The target is a bacterial NUDIX hydrolase.

Target sequence: MASLHPVPQDNKAYRFPVSVKGIVYHNDKVVLLKNERDEWELPGGKLELGEAPEVCVIREIEEELGLTAQTGPLLDSWVYHIFEGVDVLILTYGCYPTPFAEVTHSPEHKAVGQFSPEQIPDLQMPEGYKKSILAWLAYLQRTITS

Starting minibinder: VRPPSDYSDFDDDDDDTVWAAQLRDGDLVIIVLEDNDGNLLKVLAYKAPPDSDDYRDRVEFVEPSPEIRELARRAAQ

All structures and binding outcomes here are computed predictions, with no measurements behind them.

## Variant 1

Tyr46Leu/Val59Gly scores below the starting design, which remains the baseline. Binder Tyr46 lies along target residues Leu74 to Ser77 and hydrogen-bonds to Ser77. Leucine reaches only target Asp76 and Ser77 and has no hydroxyl to offer. That loss may outweigh the backbone bond that binder Gly59 forms with target Ser77 in the shifted pose.

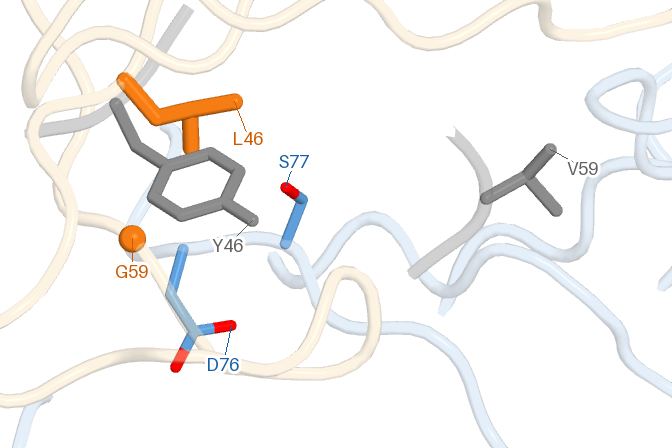
Tyr46Leu/Val59Gly near target Asp76 and Ser77, with the old binder overlaid on the new pose, old side chains gray, new ones orange and target residues blue. In every panel, a dashed line is a polar contact in that particular model; the text goes by what most predictions agree on, which may be fewer bonds.

## Variant 2

Tyr7Leu/Asp57Ala scores level with the baseline and is not kept. In a binder loop, Tyr7 contacts target Ile82, Phe83 and Val86, whereas leucine meets Ile82 and Val88, plausibly an even hydrophobic trade. Binder position 57 loses only a faint contact with target Val79.

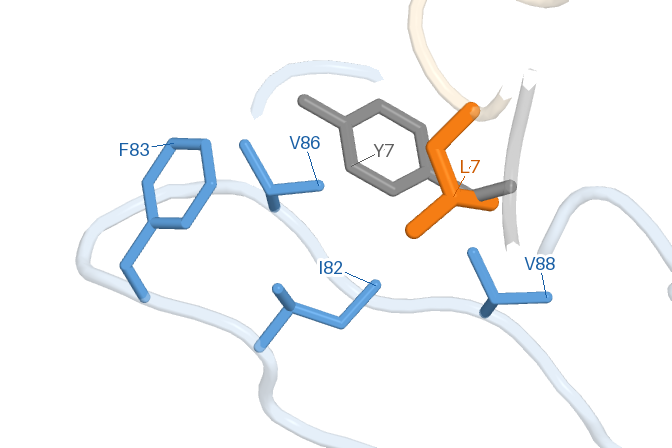
Tyr7Leu beside target Ile82, Phe83, Val86 and Val88.

## Variant 3

Trp19Phe/Ala20Ser is predicted to impair binding severely. On the binder's first strand, Trp19 covers target Arg15, Phe16 and Pro17; the smaller phenylalanine misses Phe16. Binder Ser20 keeps alanine's backbone pairing with target Phe16 and adds a hydrogen bond, but the binder moves and its second strand loses hydrophobic contacts. Either substitution could be responsible.

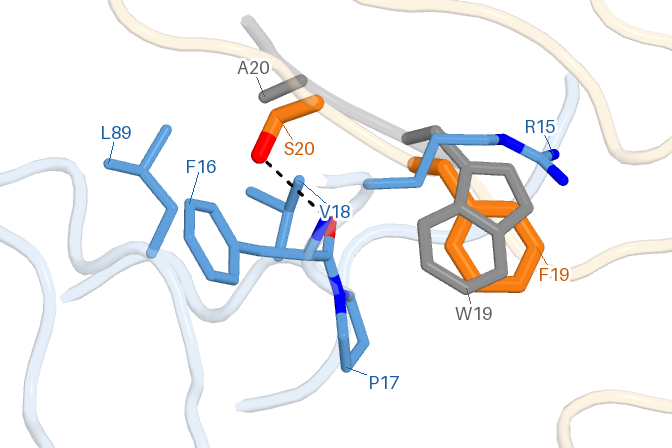
Trp19Phe/Ala20Ser with target Arg15 to Val18 and Leu89.

## Variant 4

With Val59Asp/Phe61Ser, the modelled interface improves, and this becomes the baseline. Both binder loop positions turn from hydrophobic to polar, but neither holds a stable target contact before or after. The pose changes and binder Thr17 loses its packing against target Pro17, so the contacts do not explain the gain.

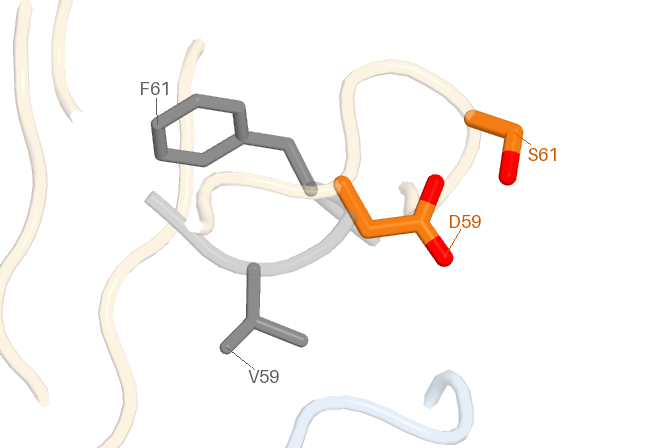
Val59Asp/Phe61Ser, overlaid on the new pose, with no target residue close enough to draw.

## Variant 5

Asp9Glu/Lys42Arg/Tyr55Val scores above the baseline, and all three substitutions are carried forward. Binder Glu9 still grazes target Lys46, and Arg42, on the binder's third strand, preserves the salt bridge to target Glu54. Binder Val55 drops tyrosine's marginal contacts with target Asp76 and Ser77, while binder Gln22 gains packing against target Leu89. No single substitution can be credited.

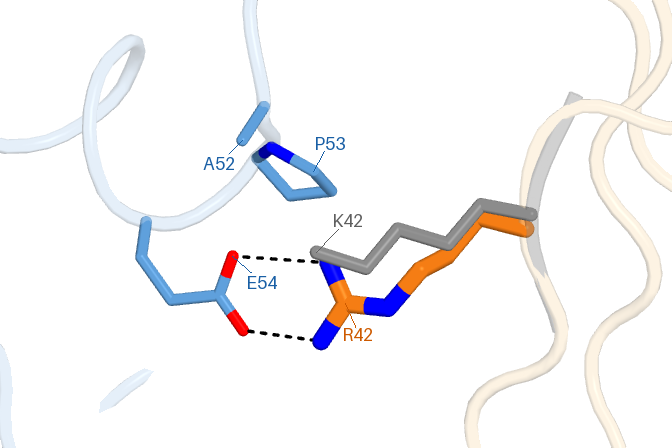
Lys42Arg beside target Ala52, Pro53 and Glu54.

## Variant 6

Asp12Ala/Thr17Ile leaves predicted binding about the same, so the baseline stays. Binder loop position 12 has no lasting target contact either way. Binder Ile17 rests more fully against target Pro17 than threonine did, but the backbone bond from binder Asp16 to target Leu49 disappears, perhaps cancelling the benefit.

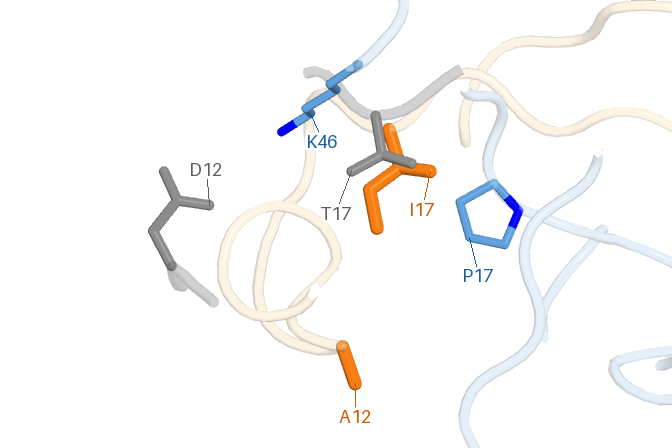
Asp12Ala/Thr17Ile with target Pro17 and Lys46.

## Variant 7

With Glu34Phe/Leu44Ile, the modelled interface deteriorates. Glu34, on the binder's second strand, forms a salt bridge with target Arg15; phenylalanine lies against that arginine without balancing its charge. On the third strand, the beta-branched Ile44 only brushes target Leu74, where leucine sat snugly. Both losses could matter.

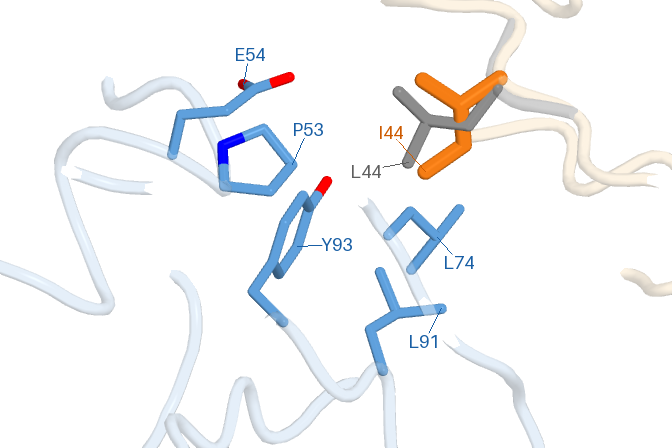
Leu44Ile near target Leu74, Leu91 and Tyr93.

## Variant 8

Ala20Ile/Glu34Leu scores far below the baseline. Binder Ile20 touches target Phe16 and Leu89 but loses alanine's backbone bond to Phe16, suggesting that its bulk disrupts strand pairing. Binder Leu34 also gives up the salt bridge to target Arg15, so the two effects cannot be separated.

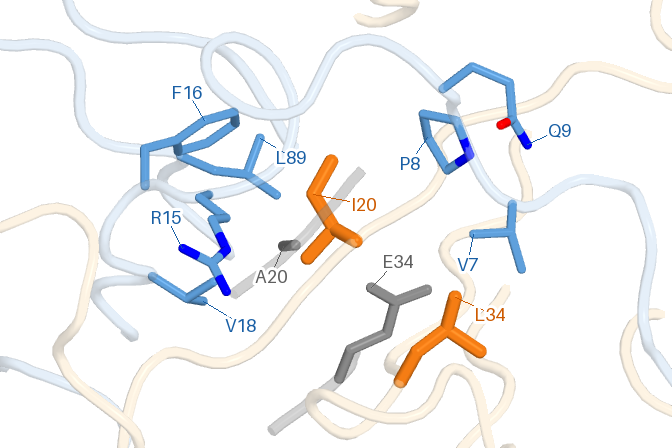
Ala20Ile/Glu34Leu near target Arg15, Phe16, Val18 and Leu89.

## Variant 9

Glu9Met/Ala20Ile is predicted to impair binding greatly. Binder Met9 loses just a glancing contact with target Lys46, while binder Ile20 again forfeits the backbone bond to target Phe16. Because binder Glu34 is unchanged this time, isoleucine at position 20 is the likely common cause.

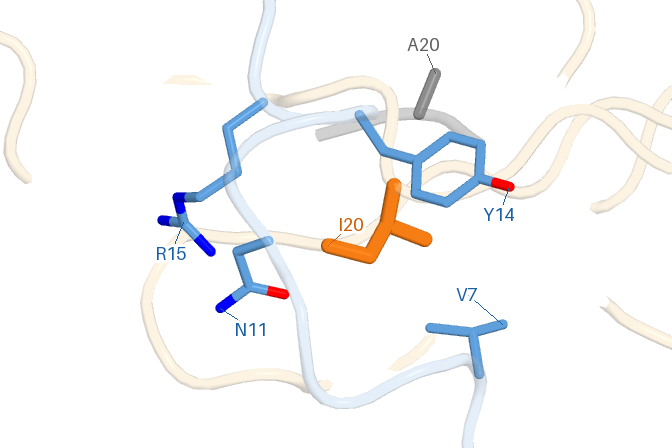
Ala20Ile, overlaid on the new pose, near target Val7, Asn11, Tyr14 and Arg15.

## Variant 10

Tyr46Gln/Asp57Glu scores below the baseline. Binder Gln46 bonds to the backbone of target Leu75 but lacks tyrosine's hydrogen bonds to target Ser77. In the current baseline, binder Asp57 contacts target Val79 and hydrogen-bonds to target His81; the longer glutamate does neither. Both replacements of binder Tyr46 hint that its ring and hydroxyl matter, though neither is tested alone.

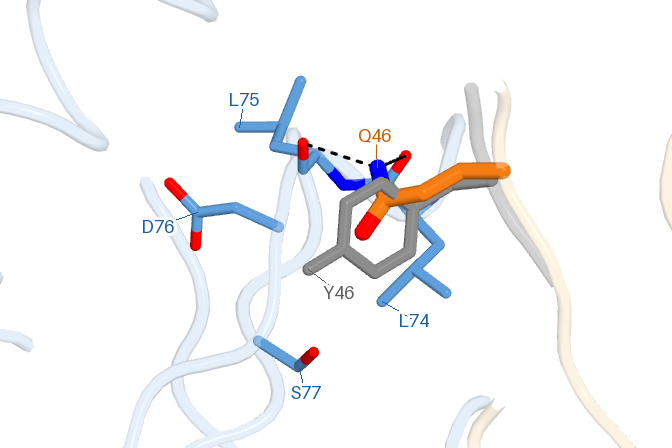
Tyr46Gln along target Leu74 to Ser77.

## Variant 11

Ala21Arg/Asp53Pro/Arg56Leu makes the modelled interface deteriorate. Ala21, on the binder's first strand, sits against target Arg15, so arginine here probably brings charge repulsion. In the binder's loop, Pro53 loses a light touch on target Lys131, and position 56 switches from target Trp78 to Leu74.

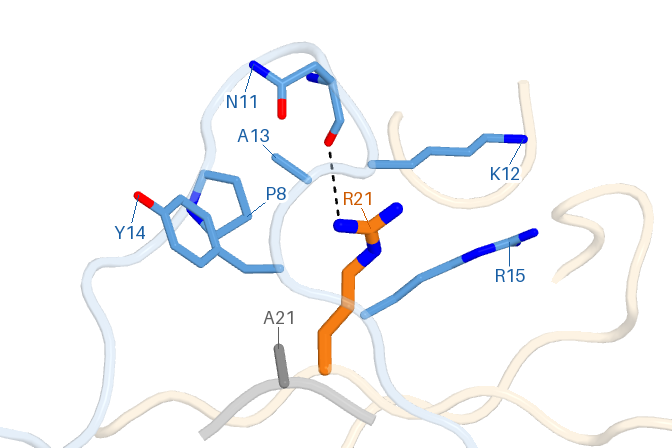
Ala21Arg near target Pro8 and Asn11 to Arg15.

## Variant 12

Pro3Arg/Gln22Lys scores on a par with the baseline and is set aside. Binder Arg3 merely skims target Glu108. On the binder's first strand, Lys22 hydrogen-bonds to target Ser77 as glutamine does, which may explain why it is tolerated despite losing contact with target Leu89.

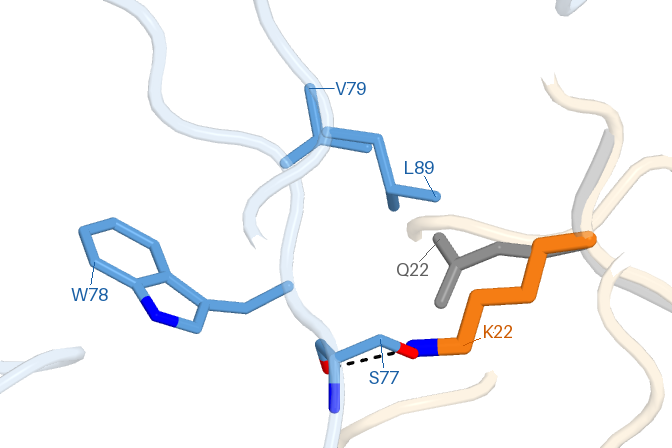
Gln22Lys with target Ser77, Trp78, Val79 and Leu89.

## Variant 13

Asp12Ser/Leu23Glu/Asp54Ala is predicted to impair binding. These binder positions make at most marginal target contacts before and after, which explains little. A charge at position 23 might disturb the first strand: binder Ala21 loses its packing against target Arg15, as does binder Val62 against target Ala13.

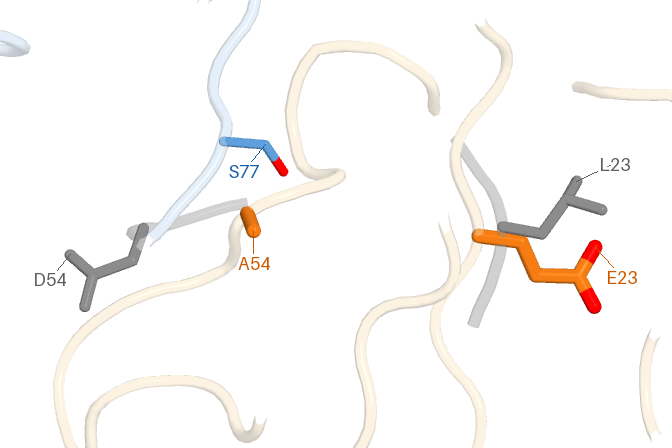
Leu23Glu/Asp54Ala, overlaid on the new pose, with target Ser77.

## Variant 14

With Pro4Leu/Ala20Trp/Arg56Ser, the modelled interface deteriorates sharply. Binder Trp20 reaches target Phe16, Val18, Val79 and Leu89 and still hydrogen-bonds to Phe16, but no longer backbone to backbone. Extra hydrophobic contact apparently cannot replace that pairing. The binder's loop substitutions also remove contacts with target Val86 and Trp78.

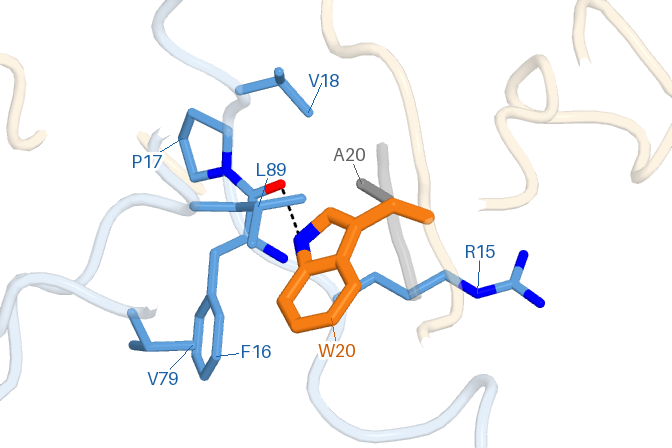
Ala20Trp among target Arg15 to Val18, Val79 and Leu89.

## Variant 15

Leu33Trp/Glu34His/Leu44Val scores far below the baseline. On the binder's second strand, Trp33 keeps leucine's contact with target Pro53 and adds target Leu47 and Leu91. However, binder His34 replaces the salt bridge to target Arg15 with a hydrogen bond, and the shorter binder Val44 hardly reaches target Leu74. These losses, or tryptophan's bulk, may account for the drop.

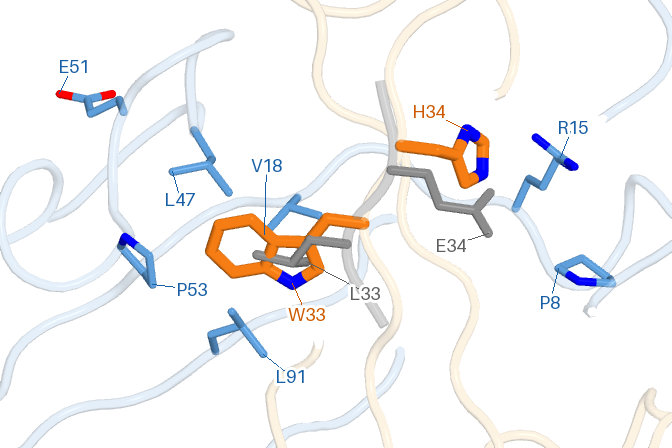
Leu33Trp/Glu34His near target Arg15, Leu47, Pro53 and Leu91.

## Variant 16

Arg56Ile/Asp59Tyr is predicted to impair binding. In the current baseline, binder Asp59 lies against target Ala13 and Tyr14 and bonds to the latter's backbone; tyrosine instead only grazes target Leu75 and Arg142. Binder position 56 moves from target Trp78 to Ala138, suggesting that the loop has lost useful anchors.

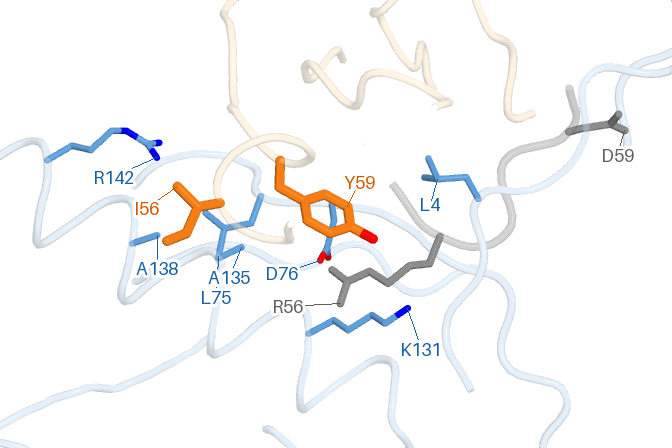
Arg56Ile/Asp59Tyr, overlaid on the new pose, near target Leu75, Ala138 and Arg142.

## Variant 17

Phe10Gln/Asp53Arg leaves predicted binding essentially unchanged and is not kept. Binder Gln10 abandons phenylalanine's contacts with target Pro17, Lys46 and Val88. In another loop, binder Arg53 gains a salt bridge to target Asp76, packing against target Trp78 and a hydrogen bond to target Ser132, although it sits near the target's positive Lys131. Gains and losses may offset each other.

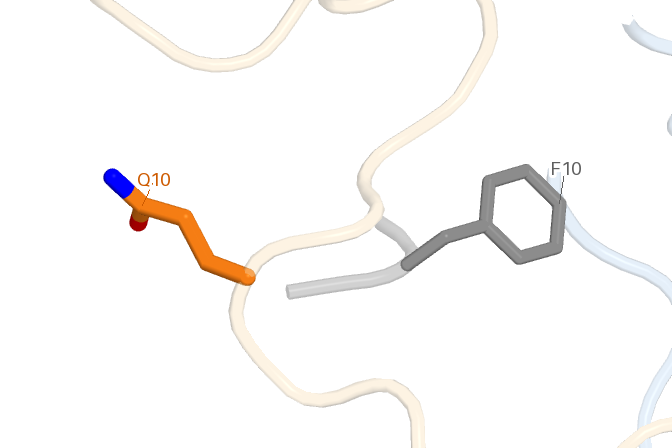
Phe10Gln, overlaid on the new pose, with no target residue close enough to draw.

## What the target wants

The best design by prediction is variant 5, which carries Asp9Glu/Lys42Arg/Tyr55Val/Val59Asp/Phe61Ser. It scores above the start, and its interface is modelled with confidence.

Final sequence: VRPPSDYSEFDDDDDDTVWAAQLRDGDLVIIVLEDNDGNLLRVLAYKAPPDSDDVRDRDESVEPSPEIRELARRAAQ

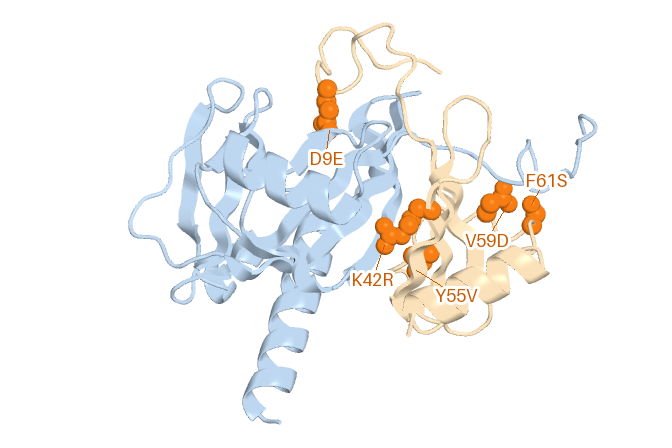
The final complex, with the target pale blue, the binder pale orange and side chains that differ from the start as orange spheres.

The predictions favor a binder whose first strand pairs with the backbone of target Phe16, with alanine at binder position 20 and Trp19 beside it covering target Arg15 to Pro17. Every variant with serine, isoleucine or tryptophan at position 20 scores far lower, though each carries other substitutions too.

Around that strand, the favored design sets aliphatic side chains against hydrophobic ones: binder Val18 and Leu41 on target Leu49, binder Ile31 on target Leu89 and Leu91, binder Leu33 on target Pro53, and binder Leu44 on target Leu74. Binder Tyr46 and Gln22 supply hydrogen bonds to target Ser77. Charges are complementary where binder Glu34 meets target Arg15 and binder Arg42 meets target Glu54.

The binder's loops appear more forgiving. Positions 7, 10 and 17 change without a net predicted cost in the combinations tried, and polar residues at 59 and 61 are favored together. The predictions argue against enlarging binder Ala20, Asp57 or Asp59, shrinking binder Trp19 or Tyr46, and putting a beta-branched residue at 44. Near target Arg15, they favor keeping the acid at binder position 34 and avoiding a positive charge at 21.